The target, a DUF3127 domain-containing protein from the PVC group: MAAIYEYTGVVEKVLQLQTFASGFTKRDVVMTDDVGAESKWPNHIAFTFKKDAASMLDTVREGQRAKIRFAIDGREWTNPQGQVKYFTDLTGLKIEVLNADGSSTEPVPAPAEPDFPEDAGAIDDMPF

The starting binder, a nanobody (VHH) of 120 residues: EVQLVESGGGLVQPGGSLRLSCTTSTSIRRFLLVGWYRQAPGKQRELVASIDSDGDTSYADSMKGRFTISRDNARNTVFLEMNNLTTEDTAVYYCNAYEYISAGNVEQYWGQGTQVTVSS

Predicted structure:
């Protein structure tokens, strides 16, 4: 299992959902530093929310402060001439919008809650 | 949606030259590799030349020395300069591009093709 990381920052841009011929879907969010627009060298970090995870960005707006849990994925691709290229992806697993008072706001779950008591385990809601 | 549009094909005499253009609807910097393939009647499609995002080129052995691939990032265009053409170069020439999407997924795009006819 890949290691899980966290990044906290400001939402710079929420890109539109992209759908490819294969049926693969993704949505990127670009994050920048928590230090505001006056940074000399601000980060512009794209996190990719794939397939069903893309819907987590539906309620995310530019300018919000948010925390992203993500994995680092390393991939290779061999072109038709046999040359190998390597890629690193930041795969978004969860995003949590932070309020100005430091509390988090999470989407309301679907109304159908289970009738059974919740398990005692402290499992984060990371369905990936 | 990514579109690749070829132009510059036509009729040319043996020994002549043509320059093909492939213009992309998006920034050409998005592509890992852009290349030219050709297909003559009754033959399989074959690679002619390719150029990657670093400007590194590759050529099929039979095109070596006669064809030159280049790119103009500002115009979102890849060129194929073809010299010393023979009747064996008669084919439909297709632009092809590969784009990295995510998680090991690479999308492939094809143009509609442009006809090159070498005839005396």
């Amino acid at each position: 299992m890949a290691a899980i990381y966290e990044y906290t920052g400001v939402v710079e841009k929420v890109l539109q959902l992209q759908t490819f011929a294969s049926g693969f879907t993704k949505r990127d969010v670009v994050m920048t530093d928590d230090v505001g627009a006056e940074s000399k060298w601000p980060n512009h970090i794209a996190f990719t929310f794939k397939k069903d995870a893309a819907s987590m960005l539906d309620t995310v707006r530019e300018g919000q402060r948010a925390k992203i849990r993500f994995a680092i994925d390393g991939r290779e691709w061999t072109n038709p001439q046999g040359q190998v290229k390597y890629f690193t992806d930041l795969t978004g697993l969860k995003i949590e919008v932070l309020n100005a008072d430091g509390s988090s706001t999470e989407p309301v779950p679907a109304p159908a809650e289970p009738d059974f008591p919740e398990d005692a385990g402290a499992i984060d809601d990371m369905p990936f | 949606e990514v579109q690749l549009v070829e132009s510059g094909g036509g009729l040319v005499q043996p020994g002549g030259s043509l320059r093909l253009s492939c213009t992309t609807s998006t920034s050409i910097r998005r592509f890992l590799l852009v290349g030219w393939y050709r297909q003559a009647p009754g033959k399989q499609r074959e690679l002619v030349a390719s150029i990657d995002s670093d400007g590194d080129t590759s050529y099929a052995d039979s095109m070596k020395g006669r064809f030159t691939i280049s790119r103009d990032n500002a115009r979102n265009t890849v060129f194929l300069e073809m010299n010393n053409l023979t009747t064996e170069d008669t084919a439909v020439y297709y632009c092809n591009a590969y784009e990295y999407i995510s998680a090991g997924n690479v999308e492939q795009y094809w143009g509609q093709g442009t006809q090159v006819t070498v005839s005396s």

The site lies mostly on the target's strands, where the aromatic residues F20, F24, W77 and F87 sit among charged ones such as K26, K50, R75, K85 and D89. Loops contribute A21, S22, P80 and Q81, along with I123, D124 and F128 at the acidic C-terminal end. The starting nanobody reaches across the strands with CDR3, while its CDR1 leucines, L32 and L33, lie against target W77 and its CDR2 meets target Q81 and K85.

Residues are numbered sequentially along each chain, not by an antibody scheme. Every structure and outcome here is computed, with a model's score for the interface standing in for an experiment. Each step makes one or more swaps in the working design, the best so far, and is judged against it.

What does S102→L do in the binder's CDR3? The prediction is about level, so serine stays. Serine touches only target F24, while leucine also reaches T48, K50 and D89. Elsewhere, binder E107 gains a hydrogen bond to the backbone of target S22, and binder I101 loses its side-on contact with target K26. The extra reach may count for little because it brings a greasy side chain up to polar and charged partners.

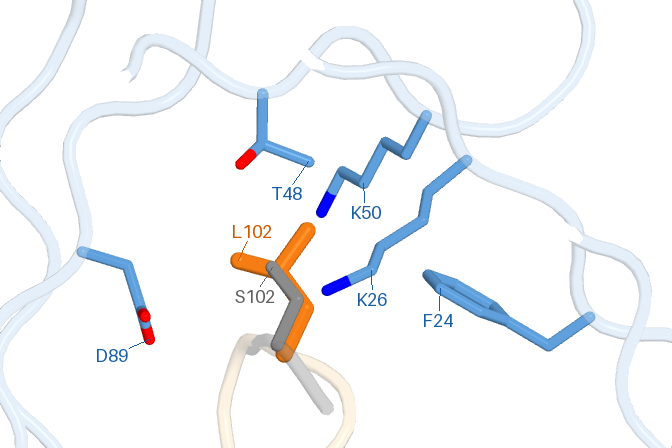
S102→L beside target F24, T48, K50 and D89, with the old side chain in gray, the new one in orange and target residues in blue. Each close-up shows one of several predicted models, with close polar atoms joined by dashes; the text goes by what most predictions agree on, which may be fewer bonds.

How does Y100→M, also in CDR3, compare? The score hardly moves, and tyrosine is retained. Tyrosine rests against target F87 and hydrogen-bonds to target D89. Methionine keeps only the F87 contact, while binder A103 settles against D89. In this setting the hydrogen bond appears dispensable, provided a sizeable nonpolar side chain still covers F87.

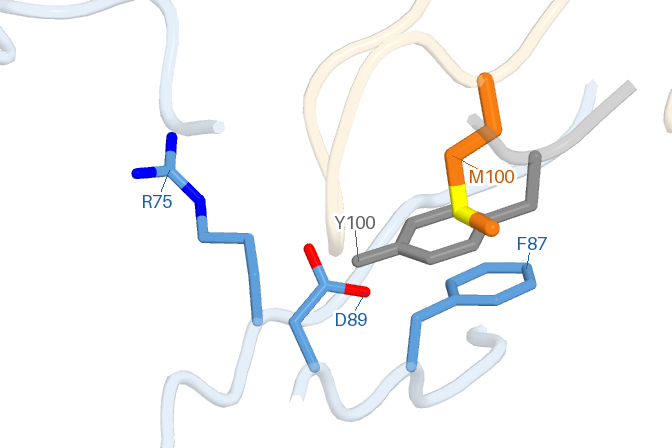
Y100→M with target R75, F87 and D89.

What about the neighboring pair Y100→P + I101→Q? It is inferior by the score, and neither swap is kept. The model can no longer place the binder with confidence, so there are no new contacts to read. Proline removes the ring that meets target F87 and constrains the backbone, while glutamine puts a polar group where isoleucine lay against target F20 and F24. Either could be responsible.

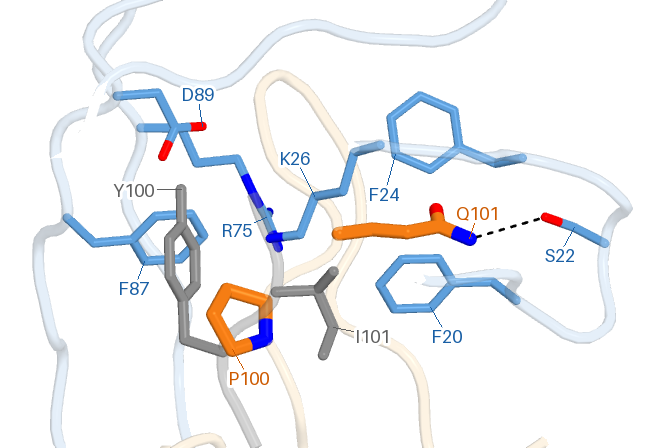
Y100→P + I101→Q with target F20, F24, K26, F87 and D89.

Farther along CDR3, what comes of V106→A? It is predicted to boost binding and enters the working design. Alanine still touches target W77, as valine did, but the pose shifts. Binder A103 gains contact with target R75 and F87, and binder E99 with target F20. Some contacts go, including binder S102 against target F24. A plausible reading is that the smaller side chain lets the loop seat itself more comfortably on the strands.

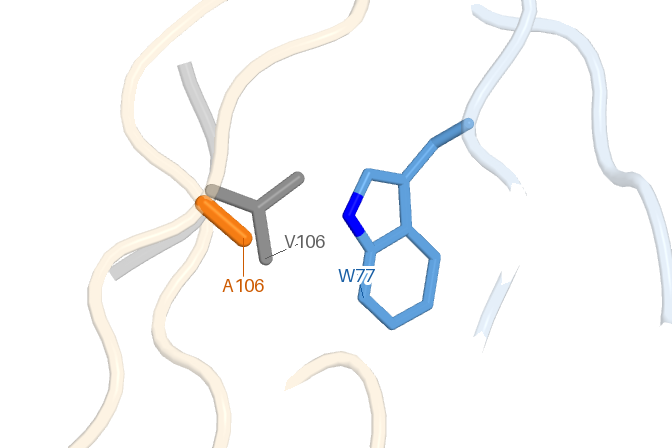
V106→A beside target W77.

Does the one-carbon trim I101→V matter? It comes out ahead in the prediction and is carried forward. Both residues lie against target F20 and F24, and both make a backbone hydrogen bond to target K26. Valine preserves the branched, nonpolar character that suits those rings, but the unchanged contacts do not explain its advantage.

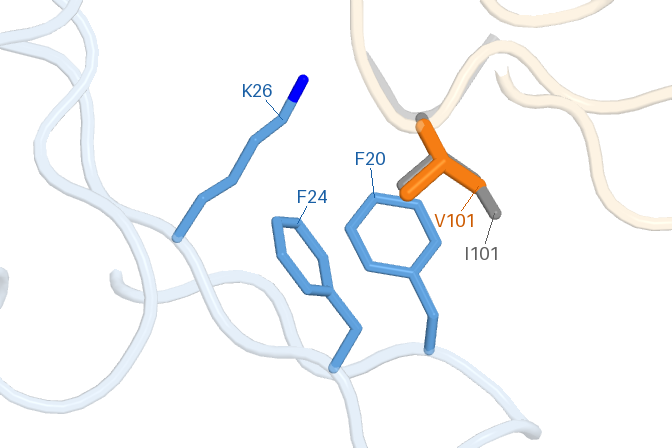
I101→V with target F20, F24 and K26.

How does Y98→V fare near the beginning of CDR3? It is predicted to diminish binding sharply, so tyrosine stays. The tyrosine lies against target W77 and P80, and with valine the model finds no reliable arrangement for the complex. Tryptophan and proline both make good partners for a flat aromatic ring, and valine is probably too short to span them.

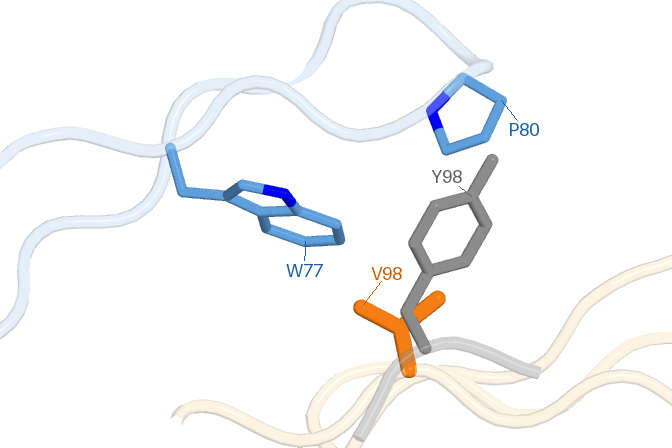
Y98→V with target W77 and P80.

Next door, what is the effect of E99→L? The variant is superior by the score and becomes the working design. Glutamate and leucine both contact target F20, and with the swap binder R30 gains a hydrogen bond to target Q18. A phenyl ring offers little to compensate a nearby carboxylate, so shedding the negative charge may be what helps.

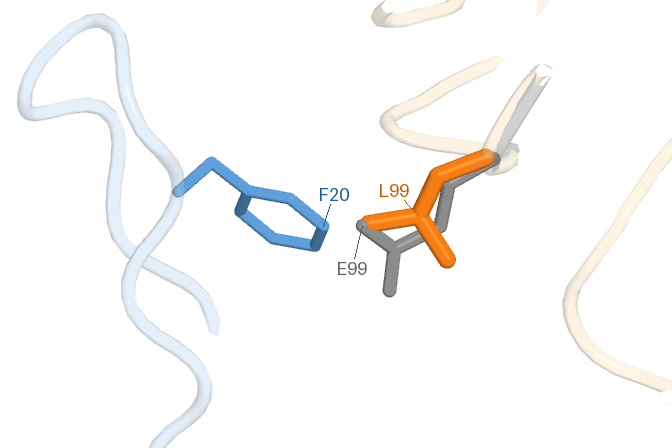
E99→L beside target F20, with the old binder laid onto the new pose.

What happens with Q108→E, toward the end of CDR3? The prediction is essentially unchanged, and glutamine remains. Neither side chain makes a lasting contact with the target, which is probably why the added charge goes unnoticed.

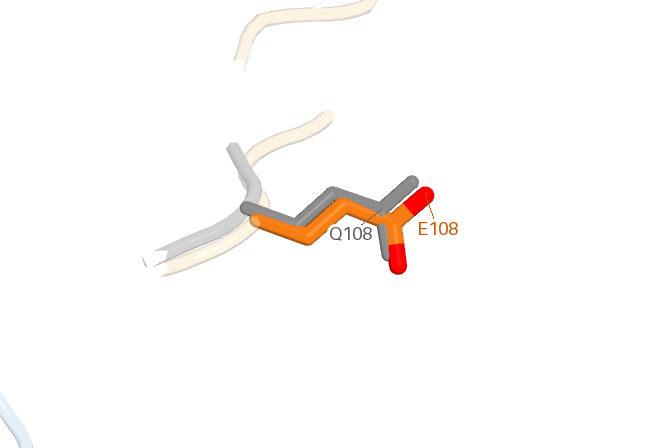
Q108→E, with no target residue close enough to be drawn.

Back at position 100, how does Y100→N perform? It comes out far behind in the prediction and is dropped. In the working design, tyrosine touches target F87 and F128 and hydrogen-bonds to D89. With asparagine the pose shifts, leaving the residue only grazing target F20 and K26. Methionine was tolerated here, albeit in the starting design, which suggests that nonpolar bulk matters more than the ability to form a hydrogen bond.

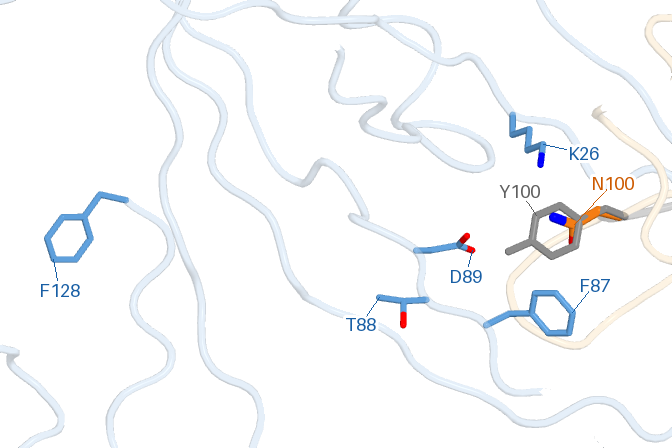
Y100→N with target K26, F87, D89 and F128.

What does the charge reversal R30→D do in CDR1? The result is far inferior by the score, and arginine is kept. Arginine hydrogen-bonds to target Q18, whereas the much shorter aspartate scarcely reaches it, and the pose shifts. The target's acidic C-terminal stretch is also close, so repulsion may add to the cost of the lost bond.

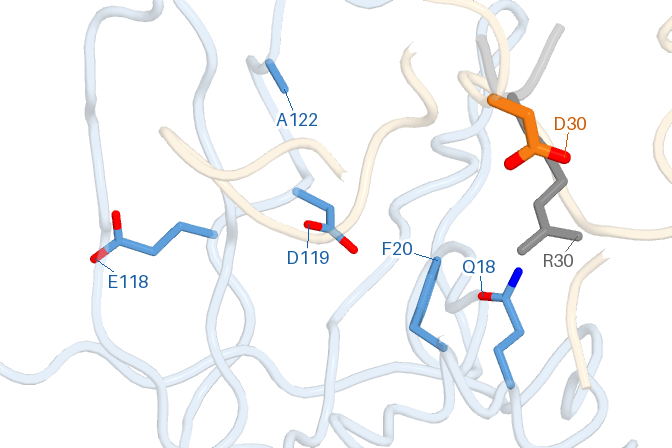
R30→D with target Q18, F20, E118 and D119.

And E107→Y in CDR3? Predicted binding diminishes steeply, so the working design holds on to glutamate. That residue rests against target F20 and A21 and hydrogen-bonds to the backbone of A21 and S22, as well as to the S22 side chain. With tyrosine, the binder's placement becomes uncertain. A carboxylate can accept several hydrogen bonds from a small loop at once, an arrangement that a bulky ring with a single hydroxyl is unlikely to reproduce.

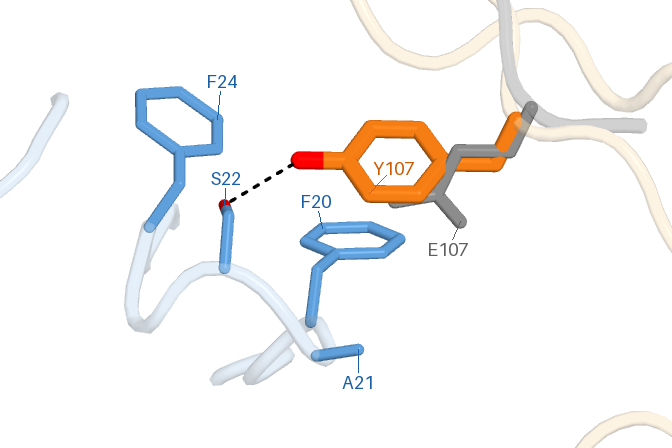
E107→Y with target F20, A21, S22 and F24.

How does CDR1 take R29→S? The two versions score about alike, and the swap is not adopted. Arginine only brushes target D124, P127 and F128, and serine has no persistent partner. Unlike its neighbor R30, this arginine seems to contribute little, even with an acidic residue close by.

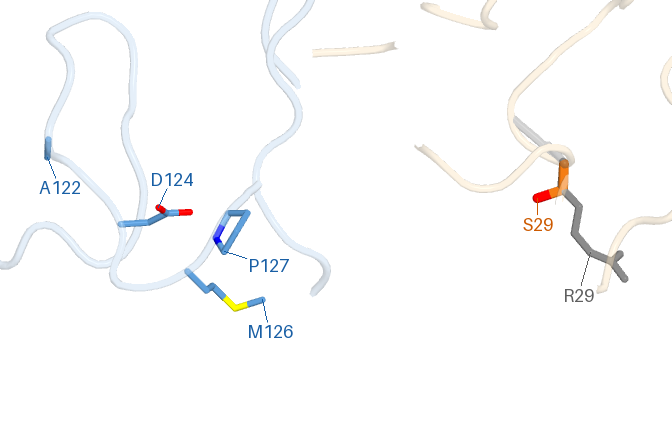
R29→S with target A122, D124, M126 and P127.

What follows from Y98→M in CDR3? It lands far behind in the prediction, and tyrosine again stays. As with valine, the model cannot settle on a convincing complex. Methionine is longer and stood in for tyrosine at position 100, yet it cannot do so against target W77 and P80. Together, the two swaps at 98 suggest that this spot calls for a ring, beyond simple hydrophobicity.

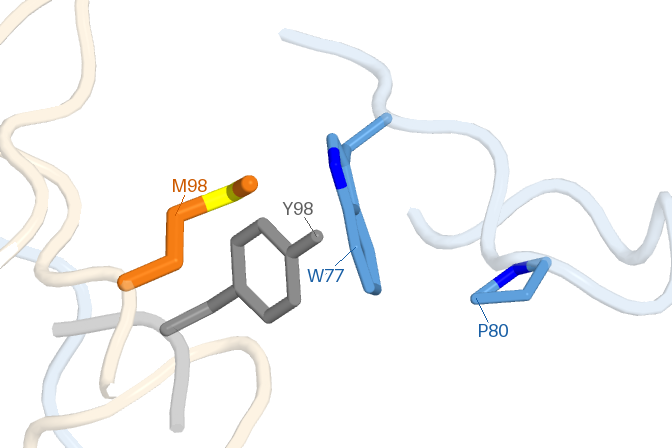
Y98→M with target W77 and P80.

In CDR2, what is the result of D52→W + S58→G? The pair is predicted to boost binding, and both swaps join the working design. Aspartate formed a salt bridge with target K85. Tryptophan instead spreads over target W77, N79, Q83 and K85 and hydrogen-bonds to Q83. Binder D54 and D56 now meet K85, so the lysine still has acidic company, while binder L33 loses touch with target P80.

Position 58 remains marginal, exchanging a faint contact with target Q83 for one with Q81. The broad tryptophan surface is a tempting explanation, but neither swap is tested alone, so the gain belongs to the pair.

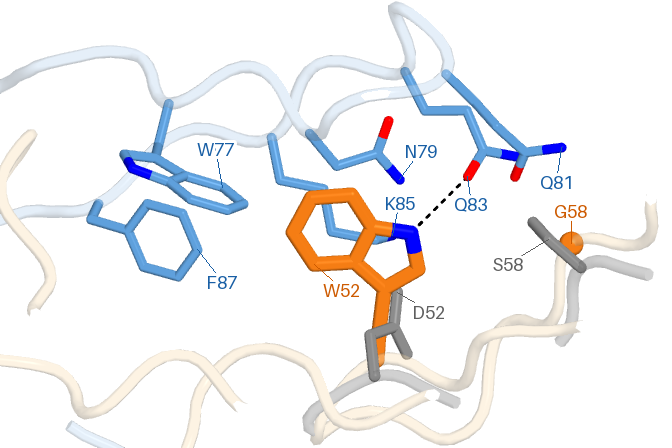
D52→W + S58→G with target W77, N79, Q81, Q83 and K85.

Returning to CDR3, how does S102→G turn out? It is inferior by a wide margin on the score and is set aside. Serine by now only skims target K50 and D89, yet with glycine the model loses confidence in the pose. Those slight contacts do not explain so large an effect. Since leucine was tolerated in the starting design, glycine's extra backbone freedom may be the trouble, loosening the loop between binder V101 and A103.

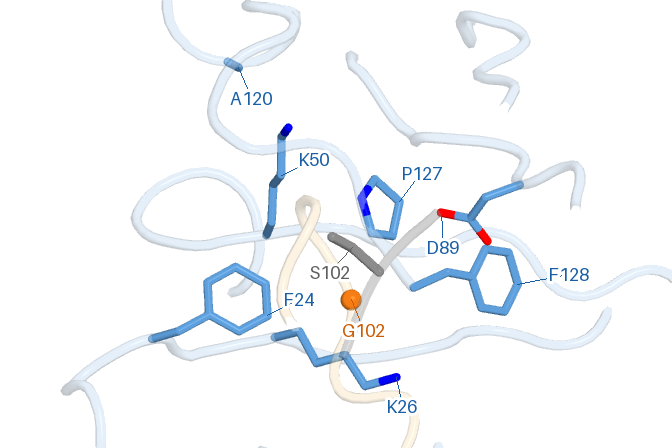
S102→G with target F24, K26, K50, D89 and F128.

Does Y59→F in CDR2 make a difference? The prediction shows next to none, and tyrosine is left in place. Both rings make only glancing contact with target Q81, so the hydroxyl appears to have no real job at the interface.

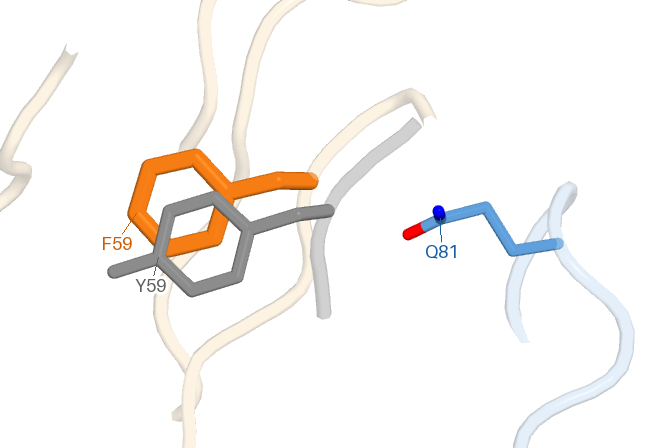
Y59→F beside target Q81.

What does the polar swap L99→Q bring to CDR3? It is roughly a tie by the score, so leucine stays. Glutamine keeps the contact with target F20, although binder R30 loses its hydrogen bond to target Q18 and binder S53 parts from target F128. This supports the idea that replacing glutamate helped by removing charge, more than by adding hydrophobic surface. It also hints that the Q18 bond alone does not account for the value of R30.

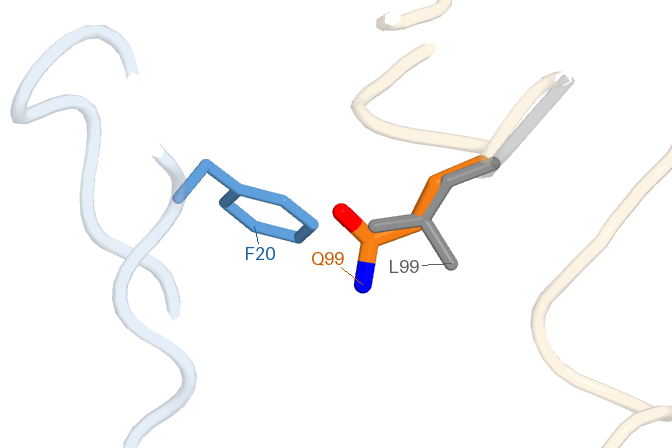
L99→Q beside target F20.

How do Y100→H + A103→Y fare together in CDR3? They are predicted to diminish binding greatly, and neither is kept. Histidine retains target F128 but loses F87 and the hydrogen bond to D89. Alanine had nestled against target R75, F87, T88 and D89, with a backbone hydrogen bond to D89, while tyrosine at 103 touches only R75. Binder S53 also loses target F128. A large ring may not fit the alanine's niche, and histidine may cover F87 poorly, but the two effects cannot be separated.

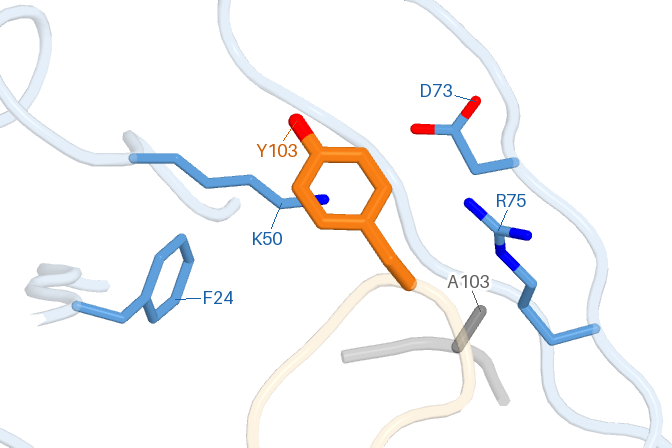
A103→Y with target F24, K50, D73 and R75, with the old binder laid onto the new pose.

The best design overall carries D52→W + S58→G + E99→L + I101→V + V106→A. It comes out far ahead of the start in the prediction, and its interface is modelled with confidence.

Its sequence: EVQLVESGGGLVQPGGSLRLSCTTSTSIRRFLLVGWYRQAPGKQRELVASIWSDGDTGYADSMKGRFTISRDNARNTVFLEMNNLTTEDTAVYYCNAYLYVSAGNAEQYWGQGTQVTVSS

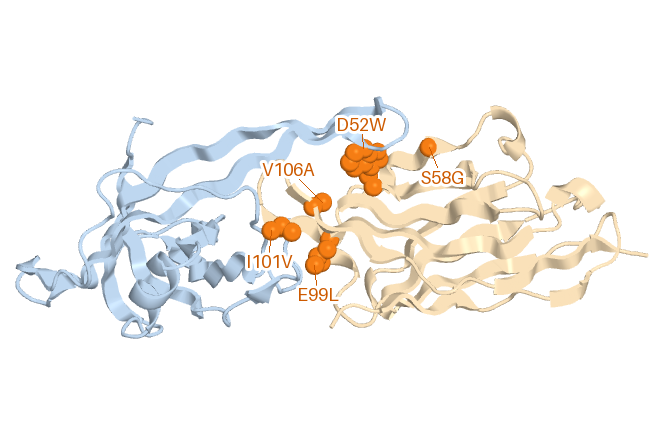
The whole final complex, with the target in pale blue, the binder in pale orange and the side chains that differ from the start as orange spheres.

The predictions favor a binder that covers this target's aromatic residues with side chains of carefully matched size, mostly from CDR3. Binder position 98 wants a ring against target W77 and P80, and position 100 a large, mostly nonpolar residue against target F87. Smaller residues suit the rest of that surface: valine at 101 beside target F20 and F24, alanine at 106 beside W77, and probably alanine at 103, whose backbone bonds to D89. Position 99, next to target F20, does best uncharged.

Around the edges, the predictions favor binder E107 for the target's A21 and S22 loop, and binder R30 near target Q18 and the acidic tail. In CDR2 they favor W52 together with G58, with D54 and D56 forming salt bridges to target K85. The swaps to avoid are valine or methionine at 98, asparagine at 100, glycine at 102, tyrosine at 107 and aspartate at 30, along with the pairs Y100→P + I101→Q and Y100→H + A103→Y. Binder positions 29, 59 and 108 are indifferent to the swaps tried.